# Side-chain substitutions in a minibinder for a DUF3139 protein

The target was a DUF3139 domain-containing protein from Viridibacillus, possibly a single domain of it.

Target sequence: MIYKNRVMEYLVAEKGYNKEEIKEIKGVWGKNLPPFYTTVIFKDEPSIIYSYFAHNDIKQFEYRSLNNEVNLKSSDLKHYEPY

Starting binder sequence: NLDEMSKPQQEAMIESAAGLVADVGEEAVNLLLNGSEEEFVDYMAKNVGKVDPDVKGLSEDELREVLRQIYRILIADIRRRRAAQ

A model of the two together, with the target as the first chain:
């Protein structure tokens, strides 16, 4: 809850997104590294998941395709944030 | 997987894990620094859901395994920082 809200606030207040541009925001916990983070799917790019750390500074650290197999490049992404 | 992450990504992950422990509170930080792994895991398992309810998607055993990973990540970082001094 807290960490999803931090990511939404970051996207709206710092990156200039409108809340309606966000399809999904979700906290993830798992056994693999990293053990917890927040995922975002944008409505205009529904096949791409962006992953953020939210427990200190907000940082987008990963993107992946829900389609599973594309040769995905950062130049093809609408919401990529360089690290 | 840690080997697949860049060094800046690994550092951000470590900072995120430390931030989670701090958000749980002073006793969690105390147990990280001065307690055993199982003392830390026991305390965190009881309290982490107060700051991040998304943990409820994990079974008790899964949550404890993740908390052990968090402990080991943070302890390794503390030892590495001390060894560099």
């Amino acid at each position: 809850m807290i960490y999803k809200n931090r990511v939404m606030e970051y996207l709206v207040a710092e990156k200039g997104y409108n809340k309606e541009e966000i399809k999904e925001i979700k906290g993830v916990w798992g056994k693999n590294l990293p053990p917890f983070y927040t995922t975002v799917i944008f409505k205009d790019e529904p096949s791409i998941i962006y992953s953020y750390f939210a427990h200190n500074d907000i940082k987008q650290f990963e993107y992946r395709s829900l389609n599973n197999e594309v040769n995905l490049k950062s130049s093809d992404l609408k919401h990529y944030e360089p690290y | 997987n840690l080997d697949e992450m860049s060094k800046p990504q690994q550092e951000a992950m470590i900072e995120s894990a430390a931030g989670l422990v701090a958000d749980v509170g002073e006793e969690a930080v105390n147990l990280l620094l001065n307690g055993s792994e199982e003392e830390f895991v026991d305390y965190m398992a009881k309290n982490v859901g107060k700051v991040d309810p998304d943990v409820k998607g994990l079974s008790e055993d899964e949550l404890r395994e993740v908390l052990r990973q968090i402990y080991r990540i943070l302890i390794a970082d503390i030892r590495r920082r001390r060894a560099a001094q």

Every structure and outcome here reflects how a predictive model saw the interface, and none was measured in a laboratory.

## 1. M13L and E65P

Binder Met13, in helix 1, lay against the target's Leu33, Pro34, Pro35 and Phe53, while Glu65, in helix 5, had no consistent partner. According to the structural model, M13L with E65P left binding about unchanged, and the starting design remained the baseline. The variant could not be placed reliably, so the tie said little about either side chain.

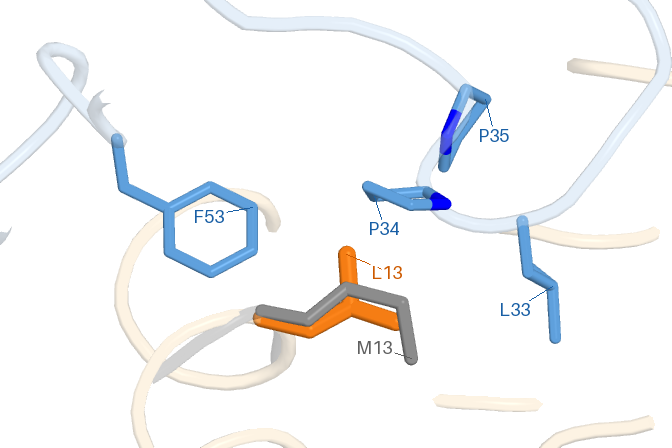
M13L near target Leu33, Pro34, Pro35 and Phe53, with the old side chain gray, the new one orange and target residues blue. Only one of the repeated predictions is pictured each time, with dashes for its possible hydrogen bonds; the text goes by what most predictions agree on, which may be fewer bonds.

## 2. L20A and L58M

Binder Leu20, in helix 1, nestled among the target's Tyr3, Trp29, Phe36 and His55, and loop residue Leu58 also met Trp29. The L20A/L58M variant was predicted to bind less tightly than the baseline and was dropped. Its position was uncertain, but alanine's methyl group would probably leave the aromatic cluster underfilled.

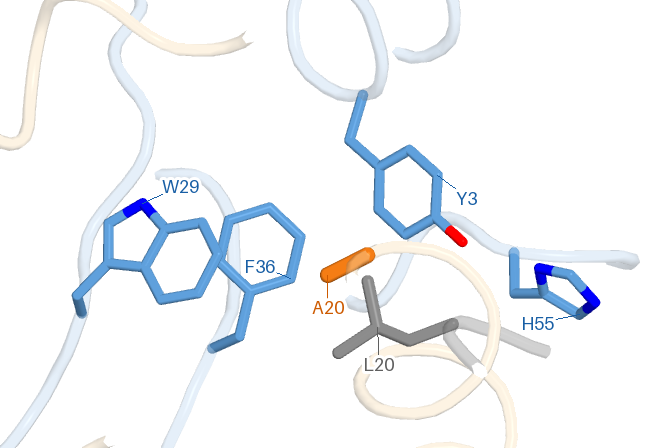
L20A with target Tyr3, Trp29, Phe36 and His55.

## 3. E15D and L20R

E15D shortened a helix 1 side chain that hydrogen-bonded to target Asn56, and L20R replaced the leucine in the aromatic cluster. In a word, the prediction was worse, so the baseline stood. No dependable binding mode emerged. Arginine's charge may have been costly to bury, and aspartate may have fallen short of Asn56.

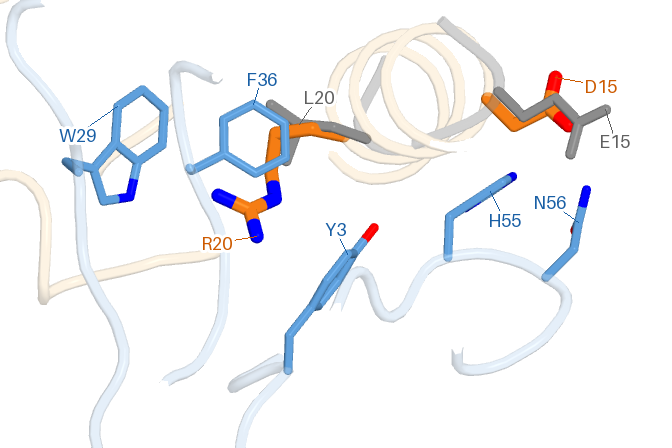
L20R and E15D with target Tyr3, Trp29, Phe36, His55 and Asn56.

## 4. L20A and L58A

Both binder leucines, which shared target Trp29 as a partner, became alanine. Given these substitutions, predicted binding dropped, and neither was kept. The modelled complex was again unreliable. L20A had now lost ground alongside either methionine or alanine at position 58, which suggested that position 20 needed nonpolar bulk, without clearing position 58.

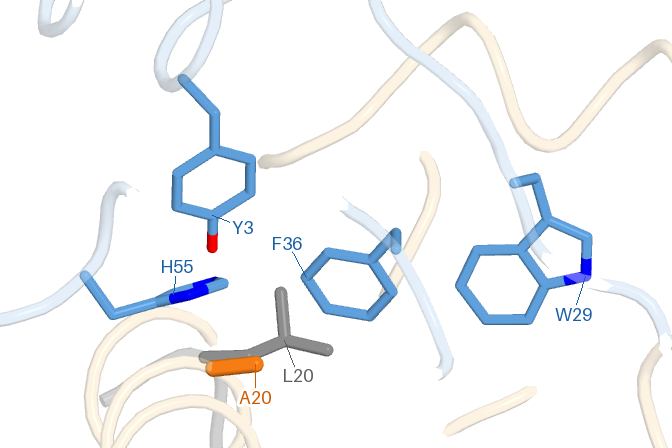
L20A beside target Tyr3, Trp29, Phe36 and His55.

## 5. L2T and L20P

L2T altered a binder loop residue resting against target Leu33, and L20P put proline at the aromatic cluster. With both made, the binder was expected to bind worse, and the baseline stayed. There was no trustworthy structure to inspect. Proline lacks the backbone NH that a helix relies on and may have distorted helix 1, while threonine offered less nonpolar surface than leucine.

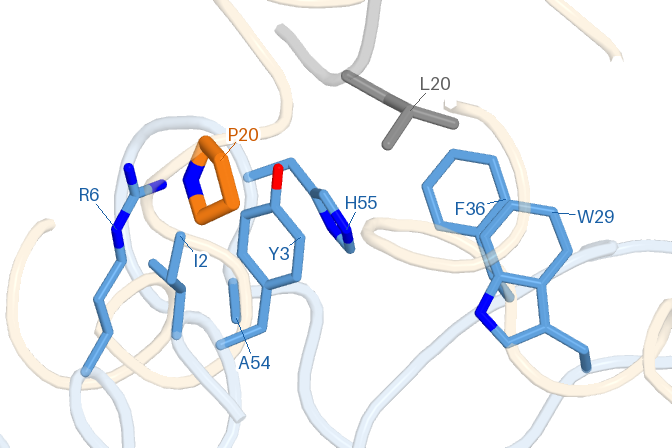
L20P, laid onto the earlier design's pose, with target Tyr3, Trp29, Phe36 and His55.

## 6. S16G and L20M

Binder Ser16 touched target Phe53 and hydrogen-bonded to His55, one helical turn from Leu20 and its aromatic neighbours. According to the model, S16G with L20M left binding roughly unaffected, and the baseline was retained. Gly16 only grazed Phe36 and His55, but Met20 still reached Tyr3, Trp29 and Phe36. Methionine, flexible and close to leucine in size, apparently filled the same space, and the His55 hydrogen bond seemed dispensable.

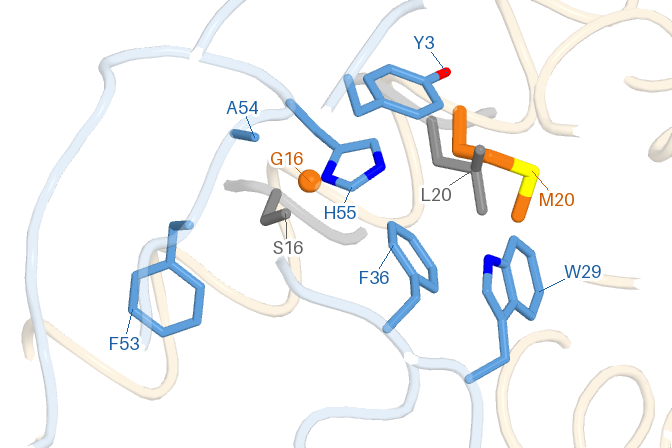
L20M and S16G with target Tyr3, Trp29, Phe36, Phe53 and His55.

## 7. D52V and P53I

Binder loop residue Asp52 lay against target Tyr3 and Trp29 and hydrogen-bonded to the latter, while Pro53, in helix 4, met target Met1. The D52V/P53I variant was predicted to bind less tightly than the baseline and was set aside. Its placement was doubtful. Valine's side chain cannot hydrogen-bond, and losing an Asp-Pro pair, which often starts a helix, may have unsettled the local fold.

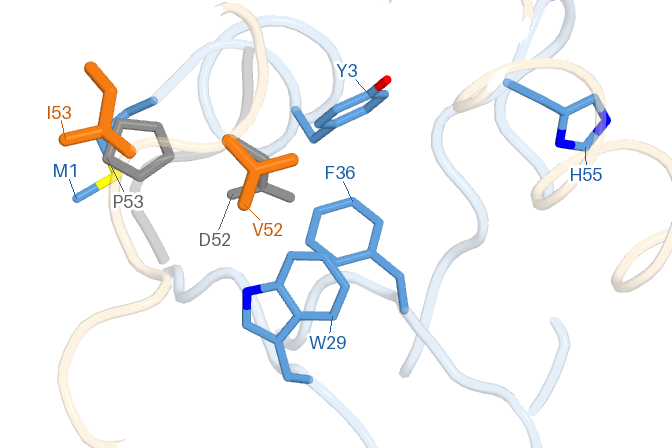
D52V and P53I with target Met1, Tyr3 and Trp29.

## 8. Q9F and V66I

Binder Gln9, in helix 1, hydrogen-bonded to the backbone of target Phe61 and touched Tyr83. Val66, in helix 5, met target Trp29 and Lys31. The one-word prediction for Q9F with V66I was better, and this variant became the baseline.

Phe9 settled against target Pro34, Phe53 and Phe61, and Ile66 extended its reach to Gly30 and Pro35. Binder Met5 gained contact with target Leu33 as Asn1 lost its backbone hydrogen bond there. Added nonpolar contact probably outweighed the lost hydrogen bonds, although the credit could not be divided between the substitutions.

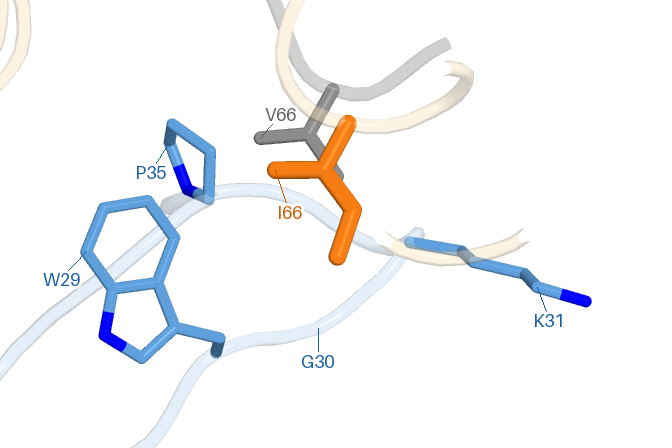
V66I with target Trp29, Gly30, Lys31 and Pro35.

## 9. F9M and S16Y

F9M removed the binder ring lying against target Pro34, Phe53 and Phe61, and S16Y enlarged the serine beside Phe53. Predicted binding dropped sharply, so Phe9 and Ser16 stayed. The model could not settle on an arrangement. Methionine may have matched the target's rings less well, and tyrosine may have been too large for serine's space.

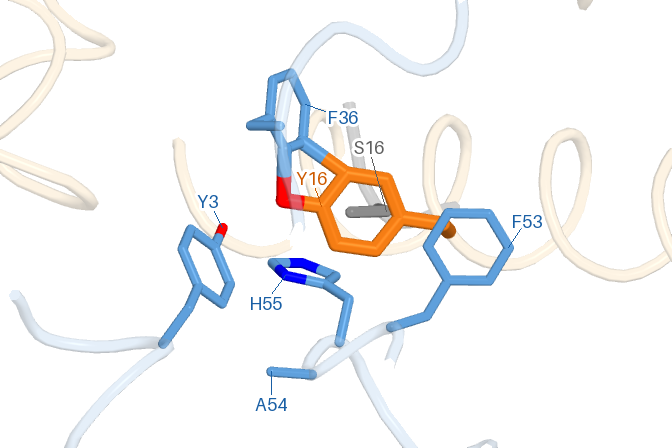
S16Y with target Tyr3, Phe36, Phe53, Ala54 and His55.

## 10. A12G and A17L

In binder helix 1, Ala12 sat against target Phe53, and Ala17 just brushed Phe36. With A12G and A17L made, the binder was expected to bind far better, and both entered the baseline.

Leu17 now rested against target Pro35, whereas Gly12 only skimmed Phe53 and Tyr83. Binder Gln69 lost a contact with target Leu33. Leucine plausibly covered nonpolar surface that alanine could not reach, and glycine may have let the helix sit closer, but neither was tested alone.

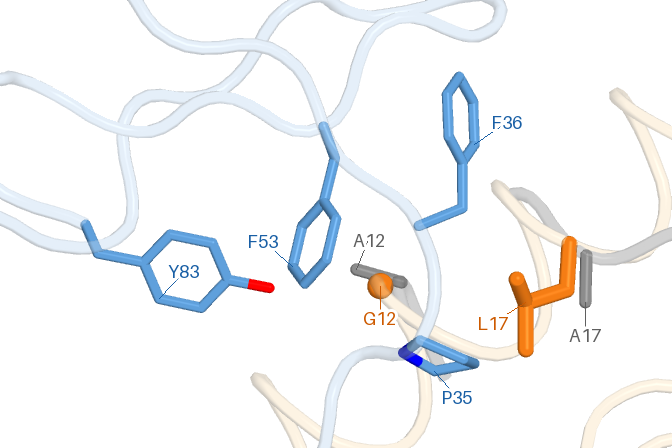
A12G and A17L with target Pro35, Phe36, Phe53 and Tyr83.

## 11. S16Y and V51N

Binder Ser16 bordered target Phe53. Val51, in helix 3, formed backbone-to-backbone hydrogen bonds with target Met1 and Ile2 and lay against Ile2 and Tyr3. According to the model, S16Y with V51N greatly decreased binding, and the pair was discarded.

Tyr16 touched target Pro34, Phe36, Phe53 and His55, hydrogen-bonding to His55 and the Phe36 backbone. Asn51 stayed against Ile2 and Tyr3 and hydrogen-bonded to Tyr3, but the backbone pairing vanished. That loss may have mattered, as may crowding by tyrosine, which also featured in variant 9. Extra contacts did not ensure a better prediction.

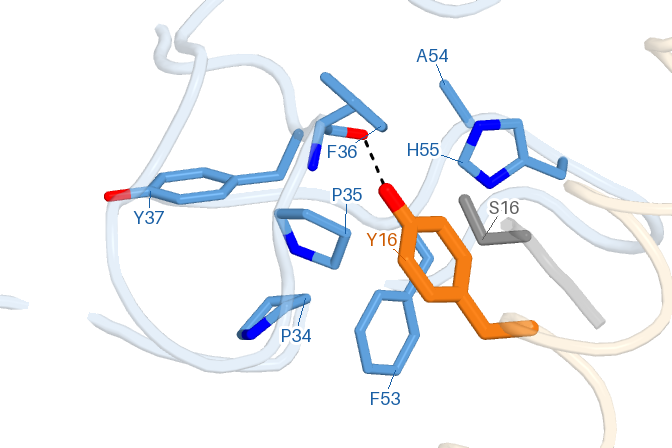
S16Y with target Pro34, Phe36, Phe53 and His55.

## 12. S16N and V51P

The same binder positions changed again: the serine beside target Phe53 became asparagine, and the valine paired with Met1 and Ile2 became proline. This variant was predicted to bind far less tightly than the baseline and was not kept. Its geometry was unreliable, but proline restricts the backbone and cannot donate a hydrogen bond, so it may have disrupted the pairing.

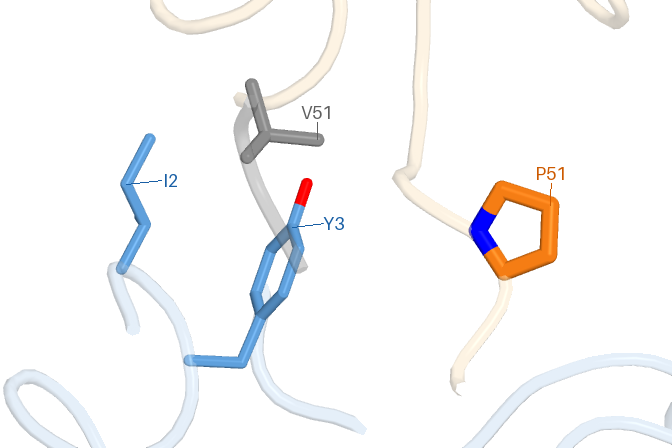
V51P, laid onto the earlier design's pose, with target Ile2 and Tyr3.

## 13. S16N and V55T

S16N, next to target Phe53, was combined with V55T, at a helix 4 residue touching target Trp29. In a word, the prediction was better, and both substitutions were carried forward.

Asn16 kept the Phe53 contact and hydrogen-bonded to the backbones of target Phe36 and Ala54. Thr55, shaped much like valine, stayed against Trp29. Binder Ile66 gained target Pro35 and lost Lys31, while Met13 left Leu33. The compact amide's new bonds were a plausible source of the gain, though threonine may have contributed. This result also pointed to Pro51 as the likelier problem in variant 12.

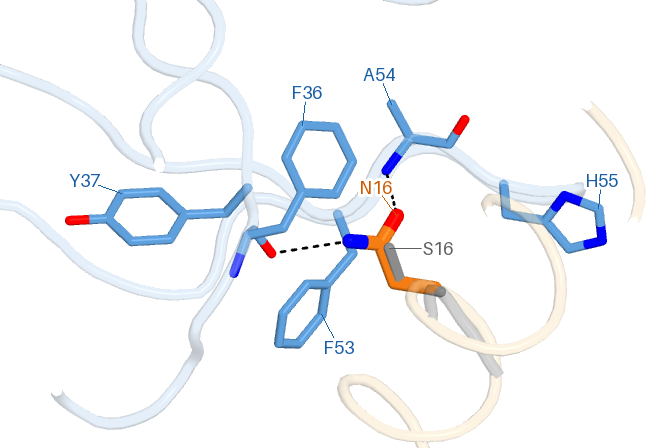
S16N with target Phe36, Tyr37, Phe53, Ala54 and His55.

## 14. M5L and D23E

Binder loop residue Met5 lay against target Leu33. Asp23, in helix 1, touched and hydrogen-bonded to target Tyr3 and formed a salt bridge with Arg6. Given M5L and D23E, predicted binding dropped, and the baseline held.

Leu5 made only faint contact with Leu33. Glu23 kept the salt bridge but traded Tyr3 for Ile2. Binder Asp52 also left Tyr3, for Phe36, although the Leu20 backbone gained a hydrogen bond to Tyr3. Side-chain length probably mattered even where chemical character was conserved.

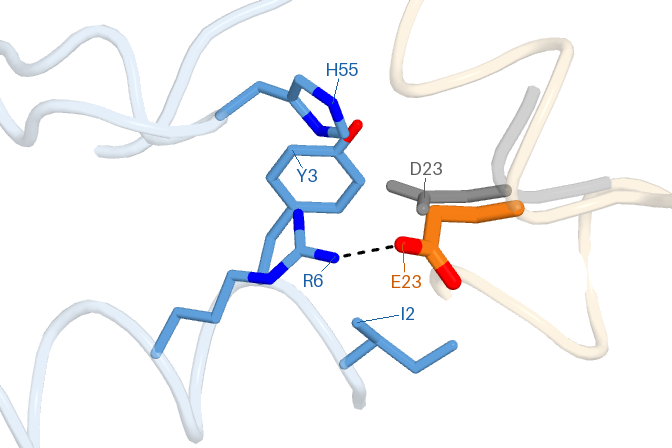
D23E with target Ile2, Tyr3, Arg6 and His55.

## 15. D52W and L67I

D52W replaced the binder aspartate that touched target Tyr3 and hydrogen-bonded to Trp29, and L67I altered a helix 5 residue at the fringe of Trp29. With both made, the binder was expected to bind far worse, and neither was adopted.

Trp52 spread across target Tyr3, Lys4, Lys26, Gly27 and Trp29 without the hydrogen bond, and Ile67 had no lasting contact. Backbone-directed hydrogen bonds from binder Val51 to target Ile2 and from Asp54 to Gly27 disappeared. The bulky ring probably displaced its neighbours, and gains such as a salt bridge from binder Glu62 to target Lys31 did not compensate.

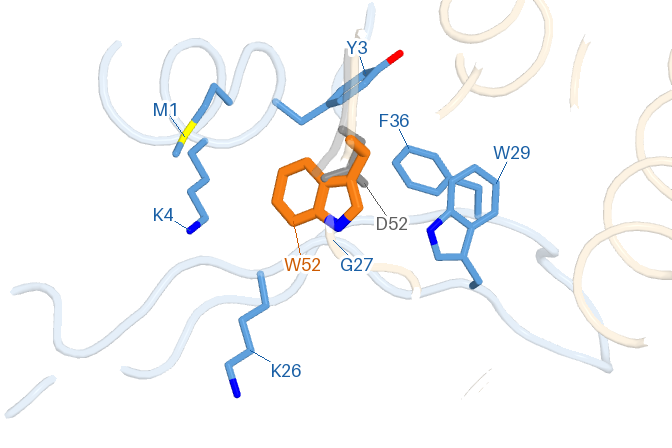
D52W with target Tyr3, Lys4, Lys26, Gly27 and Trp29.

## 16. N1D and L20F

Binder Asn1 was in marginal contact with target Leu33, and Leu20 sat among Tyr3, Trp29 and Phe36. According to the model, N1D with L20F greatly decreased binding, leaving the baseline in place.

Both new residues kept the same partners, so their own contacts did not explain the drop. Elsewhere, despite some new contacts, binder Val51 lost its backbone pairing with target Met1 and Ile2, and Asp52 left Tyr3. A rigid ring may have wedged this region apart where leucine or flexible methionine had fitted.

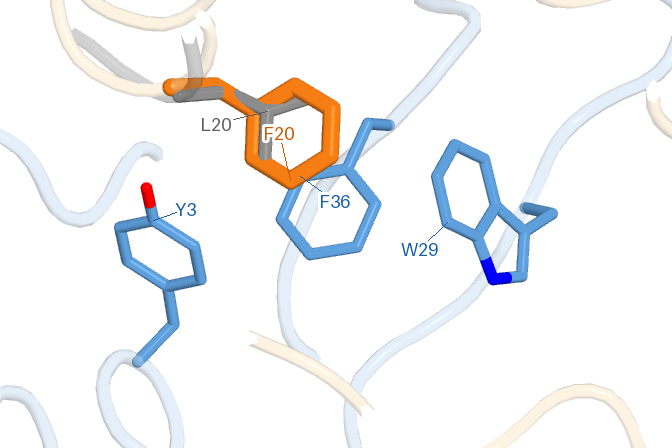
L20F with target Tyr3, Trp29 and Phe36.

## 17. T55E and I73L

Binder Thr55 rested against target Trp29, and Ile73, in helix 5, against Pro35. The T55E/I73L variant was predicted to bind less tightly than the baseline and was dropped.

Leu73 preserved the Pro35 contact, but Glu55 scarcely reached Trp29. Binder Asp52 lost Trp29 altogether and Pro53 lost target Met1, although Leu63 gained Trp29 and Glu62 formed a salt bridge with Lys31. A long, charged side chain near Asp52 may have loosened this segment.

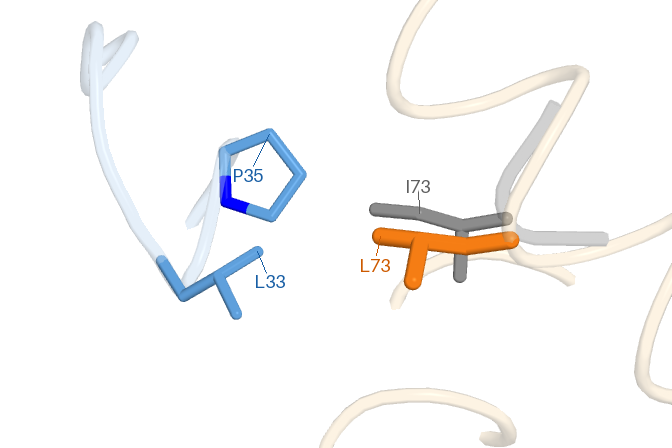
I73L with target Leu33 and Pro35.

## What the predictions favor

The best design was variant 13, carrying Q9F, A12G, S16N, A17L, V55T and V66I. It was predicted to bind far better than the start, with a confidently modelled interface.

Final binder sequence: NLDEMSKPFQEGMIENLAGLVADVGEEAVNLLLNGSEEEFVDYMAKNVGKVDPDTKGLSEDELREILRQIYRILIADIRRRRAAQ

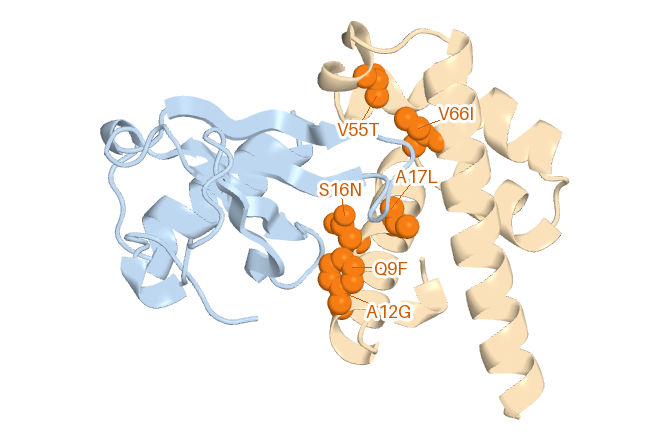
The final complex, with the target pale blue, the binder pale orange and side chains that differ from the start as orange spheres.

The predictions favored nonpolar coverage of the target's aromatic residues and prolines. Binder Leu20 met Tyr3, Trp29 and Phe36, with Val48, Thr55, Leu58 and Ile66 also surrounding Trp29. Binder Phe9 and Met13 covered target Pro34 and Phe53, while Leu17, Ile66, Ile70 and Ile73 enclosed Pro35.

The favored polar residues were short: binder Asn16 for the target backbone at Phe36 and Ala54, Asp23 for Tyr3 and Arg6, and Asp52 for Trp29. Binder Val51 supplied backbone pairing with target Met1 and Ile2.

Because substitutions came in pairs, the lessons for single positions remained inferences. The predictions favored a medium, nonpolar side chain at binder position 20 over a tiny, charged or aromatic one. They argued against proline at 20 or 51, large rings at 16 or 52, glutamate at 23 or 55, and changes that disturbed the Val51 backbone pairing.